Design review of a minibinder against a Knr4/Smi1-like protein

The starting design was an 81-residue minibinder that laid a face of β-strands across helices and neighbouring loops of its target, a Knr4/Smi1-like domain-containing protein from Planctomycetota. The target sequence may represent just one domain of that protein. All structures and outcomes described here were computed from modelled interfaces, and none was measured.

Target sequence: MYDPNFNGKRLRRPGTTDEMINKLELSLGFQFPQEFHDCYLAANGFGIDHLLLVPVEEIPSFISKTRKWISAGHKHIADRFFPFIDNEYGPTGYFLEDDGELSDYMFVAVQERYHDDPRFDPDAFMEPSARSIWSYLTC

Starting binder: HSGRTAVEVTLTADDPAARRLIDAASDGQVVIGETEDGSVFFMARREGDTLRLFMAIAPDVDPADVSASDVLASYDVADIR

The predicted pose of the binder on its target:
């Protein structure tokens, strides 16, 4: 369970370590962009208004929960999605294209629009978001 | 979309608040912070003897009233690892 208002203050945790990020990457089989490393070395989770960057130690659980409901009808989408931002519309993060390359955009999985029928167009619930964490947090 | 105004500035080591962070951070290191009242969220990256600063200013705050130096001065450099 993740609490965005840690100890009654606005959440901003000390940075994590390269070791912890590398361990996460190994467990996921996914290498985060340098911007993710830079961000999490500065702060291991924080909230701004209604969004929350999930601490590194909770990201595997956050991804697992997200993939569980997407996989009901769209396993090929679920396996390519690496969310780490909890926003009010749904989990947000990186997405791999069919060829395994990182998409130019981060995506939000809009939970209200999800349908588990595999014939349902996944573009209806997978919406492009910002191009980068930096852009996401400043727009 | 937070409703915040985004402002980017570059500060040199001539600014005492920027100097403080430049002296404490490694080249390329990012710091993240916010002002005590939460009105300005900021991210800064040391690039040599400069500091590239991004501020997300709350919608009820006039950006003209926000000093980048004062925002940086609010950051506790002991938080830099």
């Amino acid at each position: 369970m993740y609490d965005p208002n840690f100890n009654g203050k606005r959440l901003r945790r000390p940075g994590t370590t390269d070791e912890m990020i590398n361990k996460l990457e190994l467990s996921l089989g996914f290498q985060f962009p340098q911007e993710f490393h830079d961000c999490y070395l500065a702060a291991n989770g924080f909230g701004i208004d209604h969004l929350l960057l999930v601490p590194v130690e909770e990201i595997p659980s956050f991804i697992s929960k997200t993939r569980k409901w997407i996989s009901a009808g769209h396993k090929h989408i679920a396996d390519r999605f690496f969310p780490f931002i909890d926003n009010e519309y749904g989990p947000t993060g990186y997405f791999l294209e069919d060829d395994g390359e990182l998409s130019d955009y981060m995506f939000v999985a809009v939970q209200e629009r999800y349908h588990d029928d595999p014939r349902f167009d996944p573009d209806a619930f997978m919406e492009p978001s910002a191009r980068s964490i930096w852009s996401y947090l400043t727009c | 979309h937070s409703g915040r105004t985004a402002v980017e500035v570059t500060l040199t080591a001539d600014d005492p608040a920027a100097r403080r962070l430049i002296d404490a951070a490694s080249d390329g290191q990012v710091v993240i912070g916010e002002t005590e009242d939460g009105s300005v969220f900021f991210m800064a990256r040391r690039e040599g003897d400069t500091l590239r600063l991004f501020m997300a200013i709350a919608p009820d705050v006039d950006p003209a009233d926000v000093s980048a130096s004062d925002v940086l001065a609010s950051y506790d450099v002991a938080d830099i690892r």

On the binder's second strand, Val30 lay against the target's Asp38 and Ala42, and Ile32 against its Cys39, Ala42, Ala43 and Phe46. Binder residues Ala6, Phe41, Met43 and Phe54 covered an adjoining surface made of target residues Phe46, Ile48, Trp134, Leu137 and Thr138. The binder's Arg4, Glu34 and Asp79 formed salt bridges with the target's Asp49, Arg10 and Arg12, respectively. Each step edited the binder and was compared with the reference, the highest-ranked design up to that point.

The first step, Ala6Phe, ranked far lower than the starting design. The small alanine on the first strand had rested against the target's Thr138, and with phenylalanine there the complex could not be modelled reliably. The ring probably needed more room than the site offered.

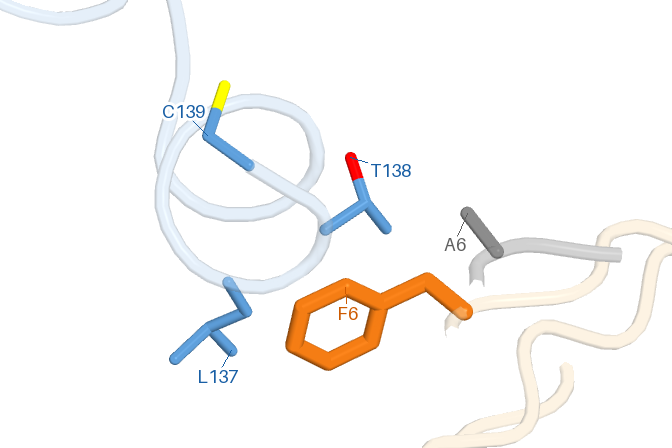
Ala6Phe near the target's Leu137, Thr138 and Cys139, with the old side chain in gray, the new one in orange and target residues in blue. Only one of the repeated predictions is pictured each time, with dashes for its possible hydrogen bonds; the discussion ignores those that don't recur across predictions.

Ile32Gln and Arg81Met, made together, also gave a much lower predicted affinity. No dependable binding arrangement emerged. Ile32 had occupied the largely nonpolar patch around the target's Ala42 and Phe46, while Arg81, at the binder's C-terminus, had hydrogen bonded to the backbone of the target's Gly15. A polar amide seemed a poor match for that patch, but this step could not separate the edits.

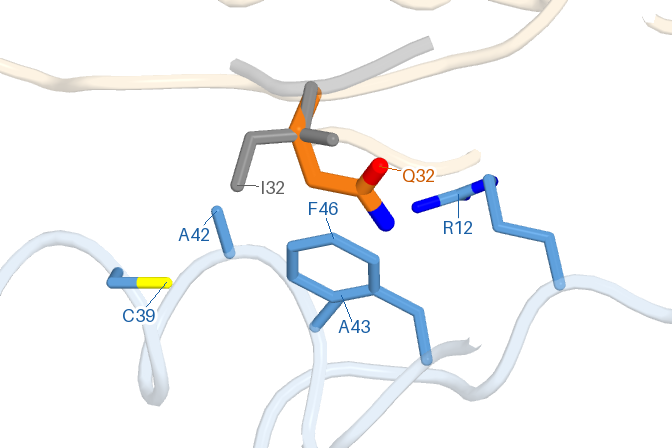
Ile32Gln with the target's Arg12, Cys39, Ala42, Ala43 and Phe46.

Arg81Asn left the ranking essentially unchanged. The shorter side chain gave up the bond to the target's Gly15 and found no lasting partner, and the salt bridge from binder Asp79 to target Arg12 also disappeared. These peripheral polar contacts apparently contributed little. The starting design remained the reference.

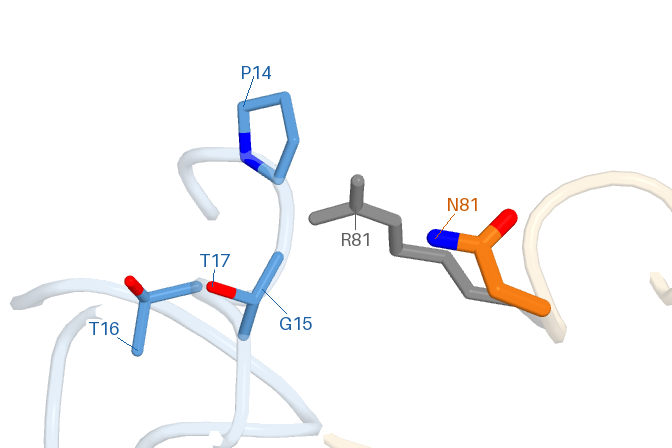
Arg81Asn beside the target's Pro14, Gly15, Thr16 and Thr17.

Ala56Val ranked about level with the reference. On the fourth strand, alanine had only grazed the target's Leu137, whereas valine reached its Ile48, and the binder shifted position. Binder residues Glu8 and Arg45 picked up contacts with the target's Trp134, while Glu34 lost its close contact with target Arg10 and Asp79 its bridge to target Arg12. The gains and losses may have cancelled, and the edit was not kept.

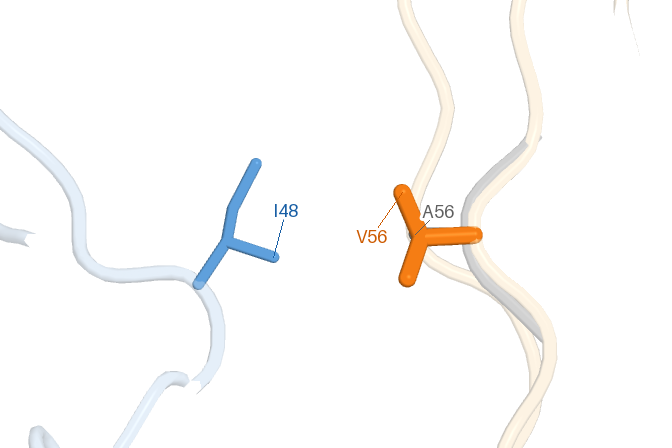
Ala56Val and the target's Ile48, with the old binder laid onto the new pose.

With His1Phe, predicted affinity again hardly moved. Phenylalanine settled against the target's Cys139, which histidine had only brushed, and binder Arg81 lost its bond to target Gly15. The added nonpolar contact brought no net benefit, so His1 stayed.

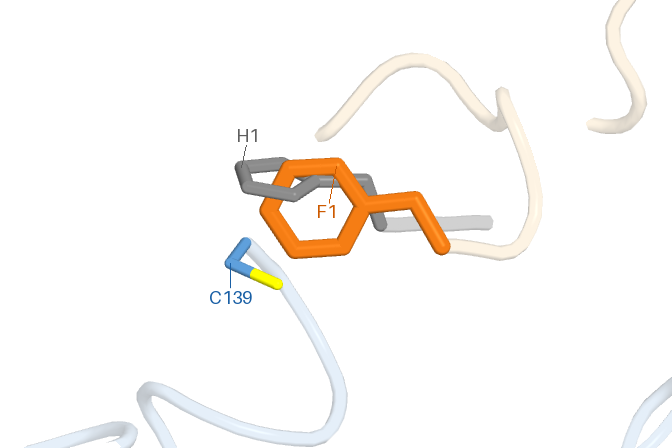
His1Phe next to the target's Cys139.

Phe54Asn was expected to be a stronger binder and became the reference. The phenylalanine on the fourth strand had leaned on the target's Trp134 and Thr138. Asparagine kept contact with Trp134 and added a hydrogen bond to it, although binder Glu34 came away from target Arg10 and binder Met43 from target Leu137. A compact polar side chain may have fitted beside the tryptophan more comfortably than a bulky ring.

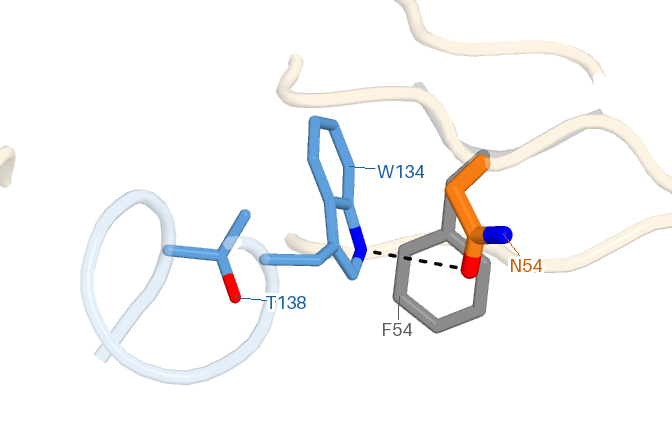
Phe54Asn with the target's Trp134 and Thr138.

The next step combined Arg4Phe with Val30Ile and ranked no differently to speak of. Phe4 still touched the target's Ile48 and Asp49 but could not form the salt bridge, and Ile30 touched the target's Asp38 without valine's contact to Ala42. Binder residues Glu8 and Arg52 moved against target Trp134, and Met43 regained target Leu137, while Asn54 lost its hydrogen bond. Opposing effects could have been hidden within the pair, and neither edit was carried forward.

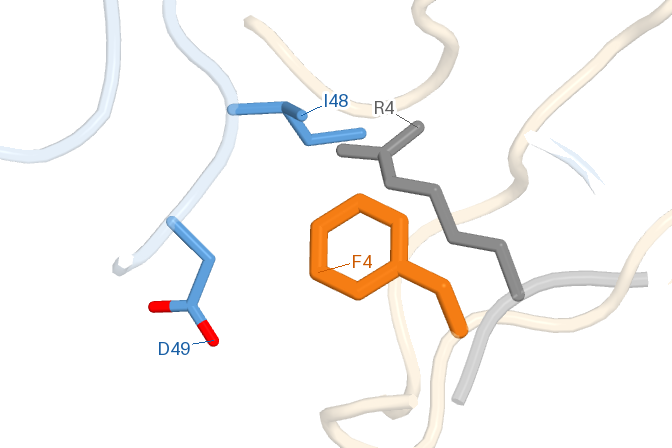
Arg4Phe with the target's Ile48 and Asp49.

Ile32Lys ranked far worse, and its position on the target could not be predicted with confidence. In the reference, the isoleucine had nestled among the target's Arg12, Cys39, Ala42, Ala43 and Phe46, with its backbone hydrogen bonded to Arg12. Lysine would have brought a positive charge into a mostly nonpolar site bordered by an arginine. This single edit suggested that the site needed a hydrophobic residue, which would also account for the earlier result with glutamine.

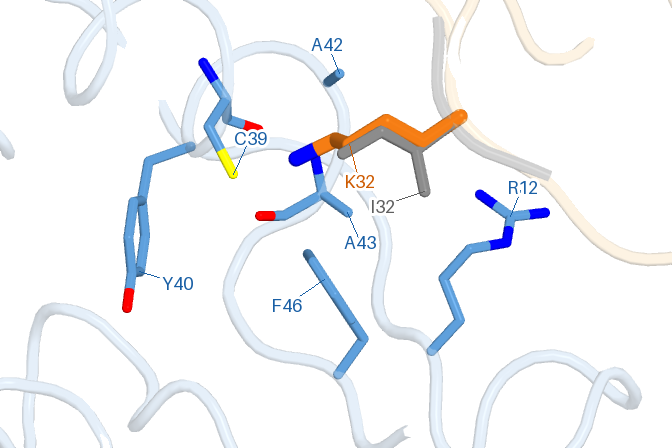
Ile32Lys laid onto the earlier design's pose, among the target's Arg12, Cys39, Tyr40, Ala42, Ala43 and Phe46.

Ser2Ala with Arg4Trp was expected to be a weaker binder. Ser2 had lightly touched the target's Asp49 and its last residues, Leu137 to Cys139, and alanine kept only the faint contact with Asp49. Trp4 stayed on the target's Ile48 but had no salt bridge. The binder shifted, losing the backbone bond from His1 to target Cys139, the contact of Ile32 with target Cys39 and the hydrogen bond from Asn54, despite new contacts along the Trp134 helix. The salt bridge had also been absent with Phe4, so the displacement seemed the likelier cause, though neither edit could be singled out.

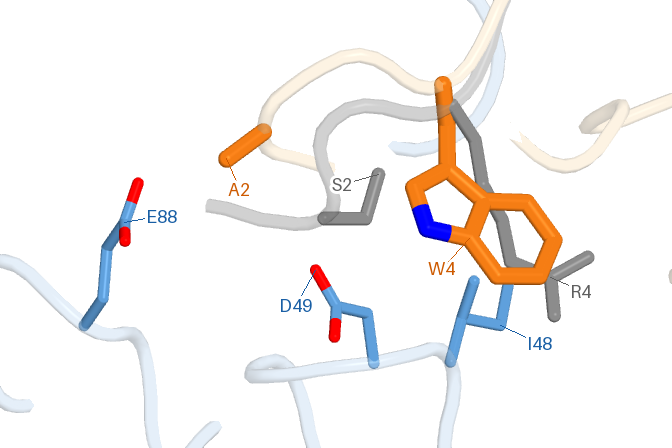
Arg4Trp and Ser2Ala near the target's Ile48, Asp49 and Glu88, with the old binder laid onto the new pose.

His1Pro with Ser2Thr raised the predicted affinity, and both edits entered the reference. His1 had touched the target's Tyr136 and bonded to the backbone of Cys139, while Pro1 lay against Leu51, Tyr136 and Cys139. Where serine had made only glancing contacts, Thr2 fitted against the target's Ile48, Asp49 and Leu51 and hydrogen bonded to the backbone of Leu137. The main chain of binder Thr2 and Gly3 also bonded to that of target Cys139. Proline's rigid ring and threonine's extra methyl group plausibly helped seat the N-terminus, but the credit belonged to the pair. The gain came even though binder Asn54 lost its hydrogen bond to target Trp134.

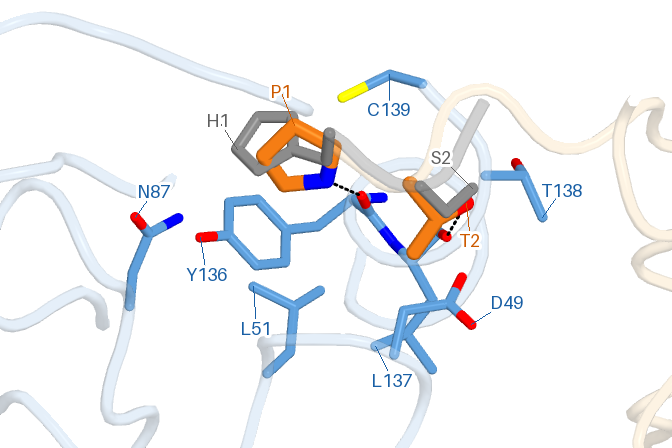
His1Pro and Ser2Thr among the target's Asp49, Leu51, Asn87 and Tyr136 to Cys139.

Asn54Phe, which restored the original residue, ranked far below the reference and was dropped. Asparagine had been in contact with the target's Trp134, but phenylalanine met Thr138 instead. Binder Phe41 exchanged target Trp134 for Leu137, Pro1 left target Leu51, and Gly3 lost its backbone bond to target Cys139. Since Asn54 had no hydrogen bond to lose here, its advantage probably lay more in its size, which let the surrounding residues sit closely.

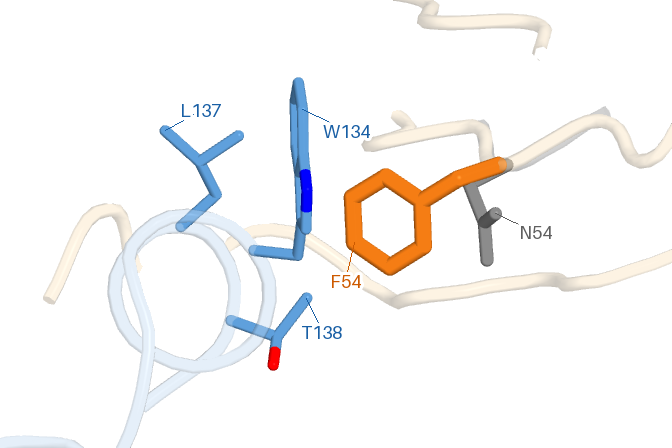
Asn54Phe with the target's Trp134, Leu137 and Thr138.

Ala6Pro made no appreciable difference to predicted affinity and was not retained. Proline rested on the target's Thr138 just as alanine had. Set beside the phenylalanine result, this suggested a site limited to compact side chains.

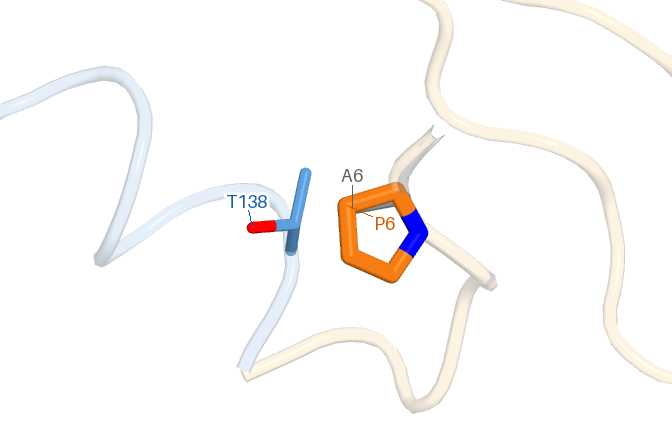
Ala6Pro against the target's Thr138.

Thr2Ser with Ala78Glu was expected to be a much weaker binder. Serine only skimmed the target's Asp49, giving up threonine's contacts with Ile48 and Leu51 and its bonds to the backbone of Leu137 and Cys139. Binder Pro1 also left target Cys139, and a salt bridge from binder Arg45 to target Asp38 broke. Binder position 78 had no persistent contact with either side chain. The contacts therefore pointed to the loss of threonine, although an effect of the added negative charge could not be excluded.

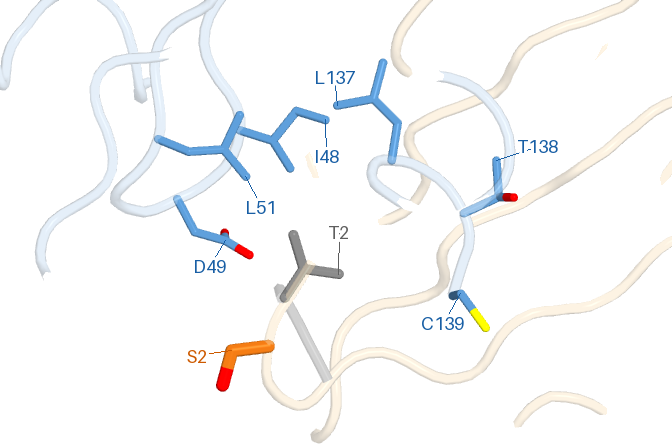
Thr2Ser with the target's Ile48, Asp49, Leu51 and Leu137 to Cys139.

Val30Leu ranked higher and became the new reference. Valine had touched the target's Asp38 and Ala42, whereas leucine touched only Asp38. Farther away, binder Thr2 gained a main-chain hydrogen bond with target Leu137. The local contacts did not explain the improvement, especially as isoleucine had shown the same pattern in a paired step that left the ranking level.

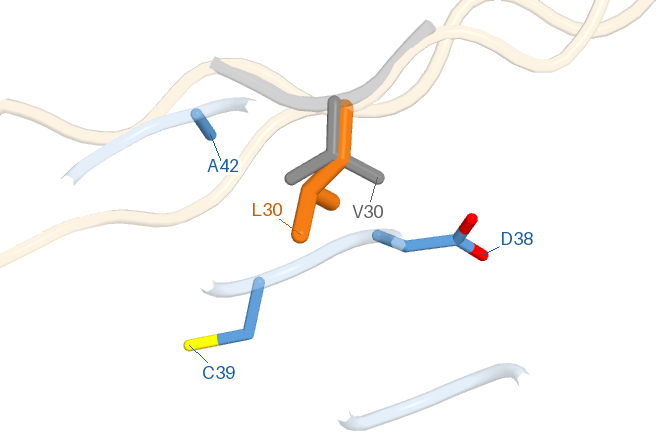
Val30Leu beside the target's Asp38, Cys39 and Ala42.

Predicted affinity fell steeply with Ala56Ser. In this reference the alanine sat against the target's Trp134, but serine made only slight contact with Leu137. Binder Phe41 gained target Leu137, while Pro1 came away from target Leu51, Tyr136 and Cys139. Valine had been tolerated here in the starting design, so the hydroxyl's polarity in nonpolar surroundings was a more likely problem than its bulk.

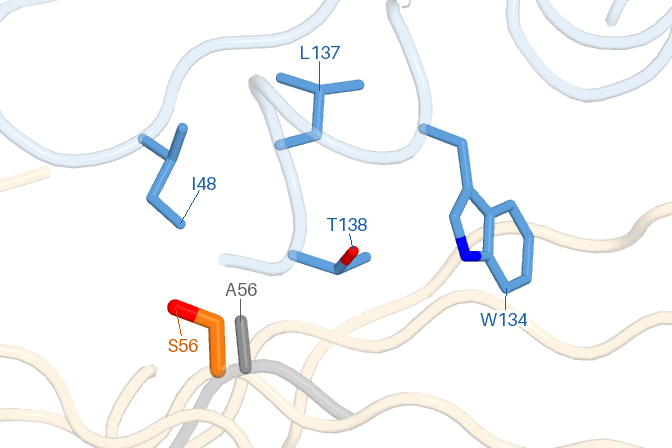
Ala56Ser with the target's Ile48, Trp134, Leu137 and Thr138.

Asp37Ser ranked about the same as the reference and was not adopted. The aspartate, in a binder loop, had been at the very edge of the target's Tyr2, and serine made no regular contact. Binder Arg81 once more lost its bond to target Gly15 without evident cost.

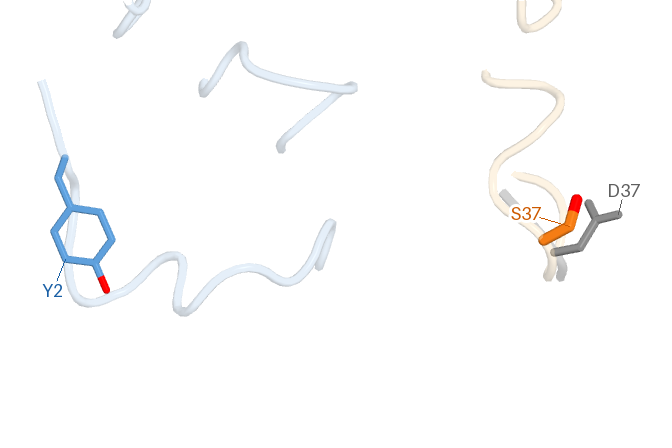
Asp37Ser near the target's Tyr2.

Pro1Leu ranked lower, so proline stayed. Pro1 had lain against the target's Leu51, Tyr136 and Cys139, with a backbone hydrogen bond to His50. Leucine kept Tyr136 and formed a main-chain bond with Cys139, but lost Leu51 and His50. Binder Thr2 also lost target Leu51 and its main-chain bond with Leu137, and the return of the bridge from binder Asp79 to target Arg12 did not compensate. Proline's shape apparently mattered beyond its nonpolar character.

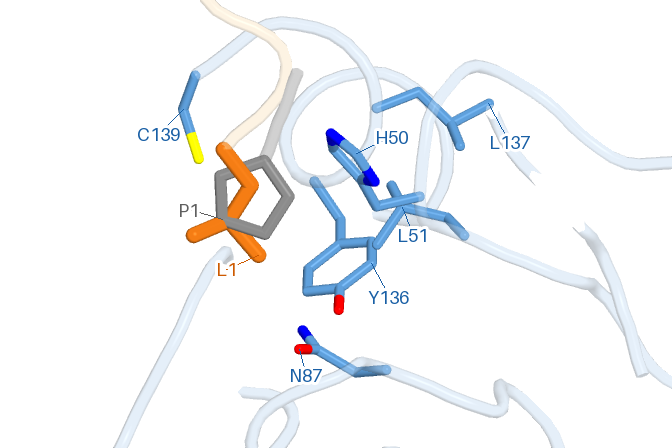
Pro1Leu among the target's His50, Leu51, Asn87, Tyr136, Leu137 and Cys139.

Arg81His left predicted affinity about where it was, and the reference stood. Histidine did not keep arginine's bond to the backbone of the target's Gly15 or find another stable contact. As with asparagine, that bond appeared dispensable.

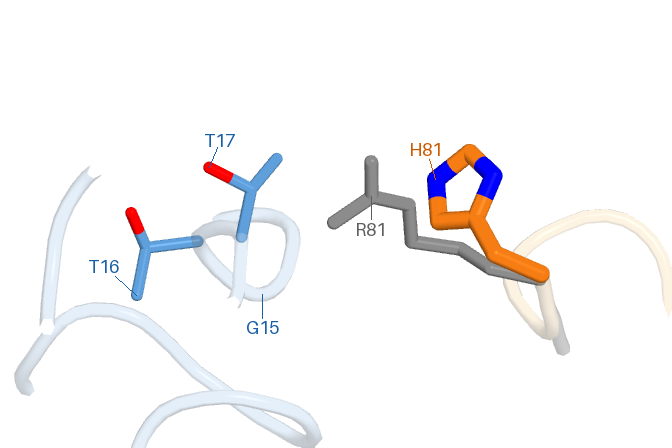
Arg81His beside the target's Gly15, Thr16 and Thr17.

The best design overall carried His1Pro, Ser2Thr, Val30Leu and Phe54Asn. It ranked far higher than the starting design, and its interface was predicted with confidence.

Final binder: PTGRTAVEVTLTADDPAARRLIDAASDGQLVIGETEDGSVFFMARREGDTLRLNMAIAPDVDPADVSASDVLASYDVADIR

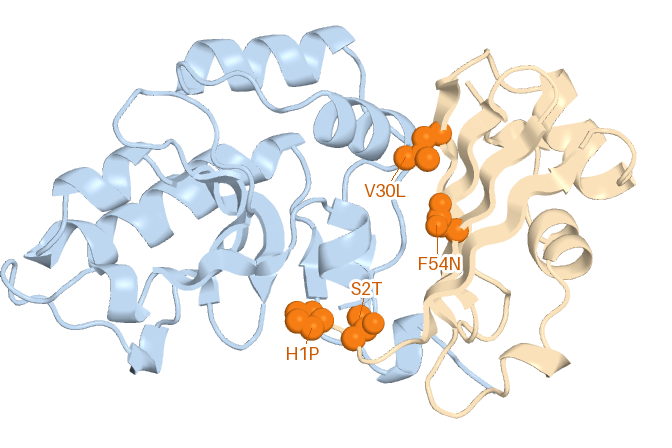
The whole final complex, with the target in pale blue, the binder in pale orange and the side chains that differ from the start as orange spheres.

The predictions favored a binder with a hydrophobic side chain, here Ile32, in the patch formed by the target's Cys39, Ala42, Ala43 and Phe46, and with leucine at binder position 30 beside target Asp38. Around the target's Trp134, they favored a compact asparagine at binder position 54 and a small nonpolar residue at 56, alongside Phe41 and Met43, which were never edited. They also favored Pro1 and Thr2 at the binder's N-terminus, fitted between the target's Ile48 to Leu51 and Tyr136 to Cys139 and secured by backbone hydrogen bonds. The changes to avoid were a charged, and probably any polar, residue at binder position 32, phenylalanine at 6 or 54, serine at 56, leucine at 1 and, less certainly, trimming Thr2. The peripheral contacts of binder positions 37, 79 and 81 appeared to matter little.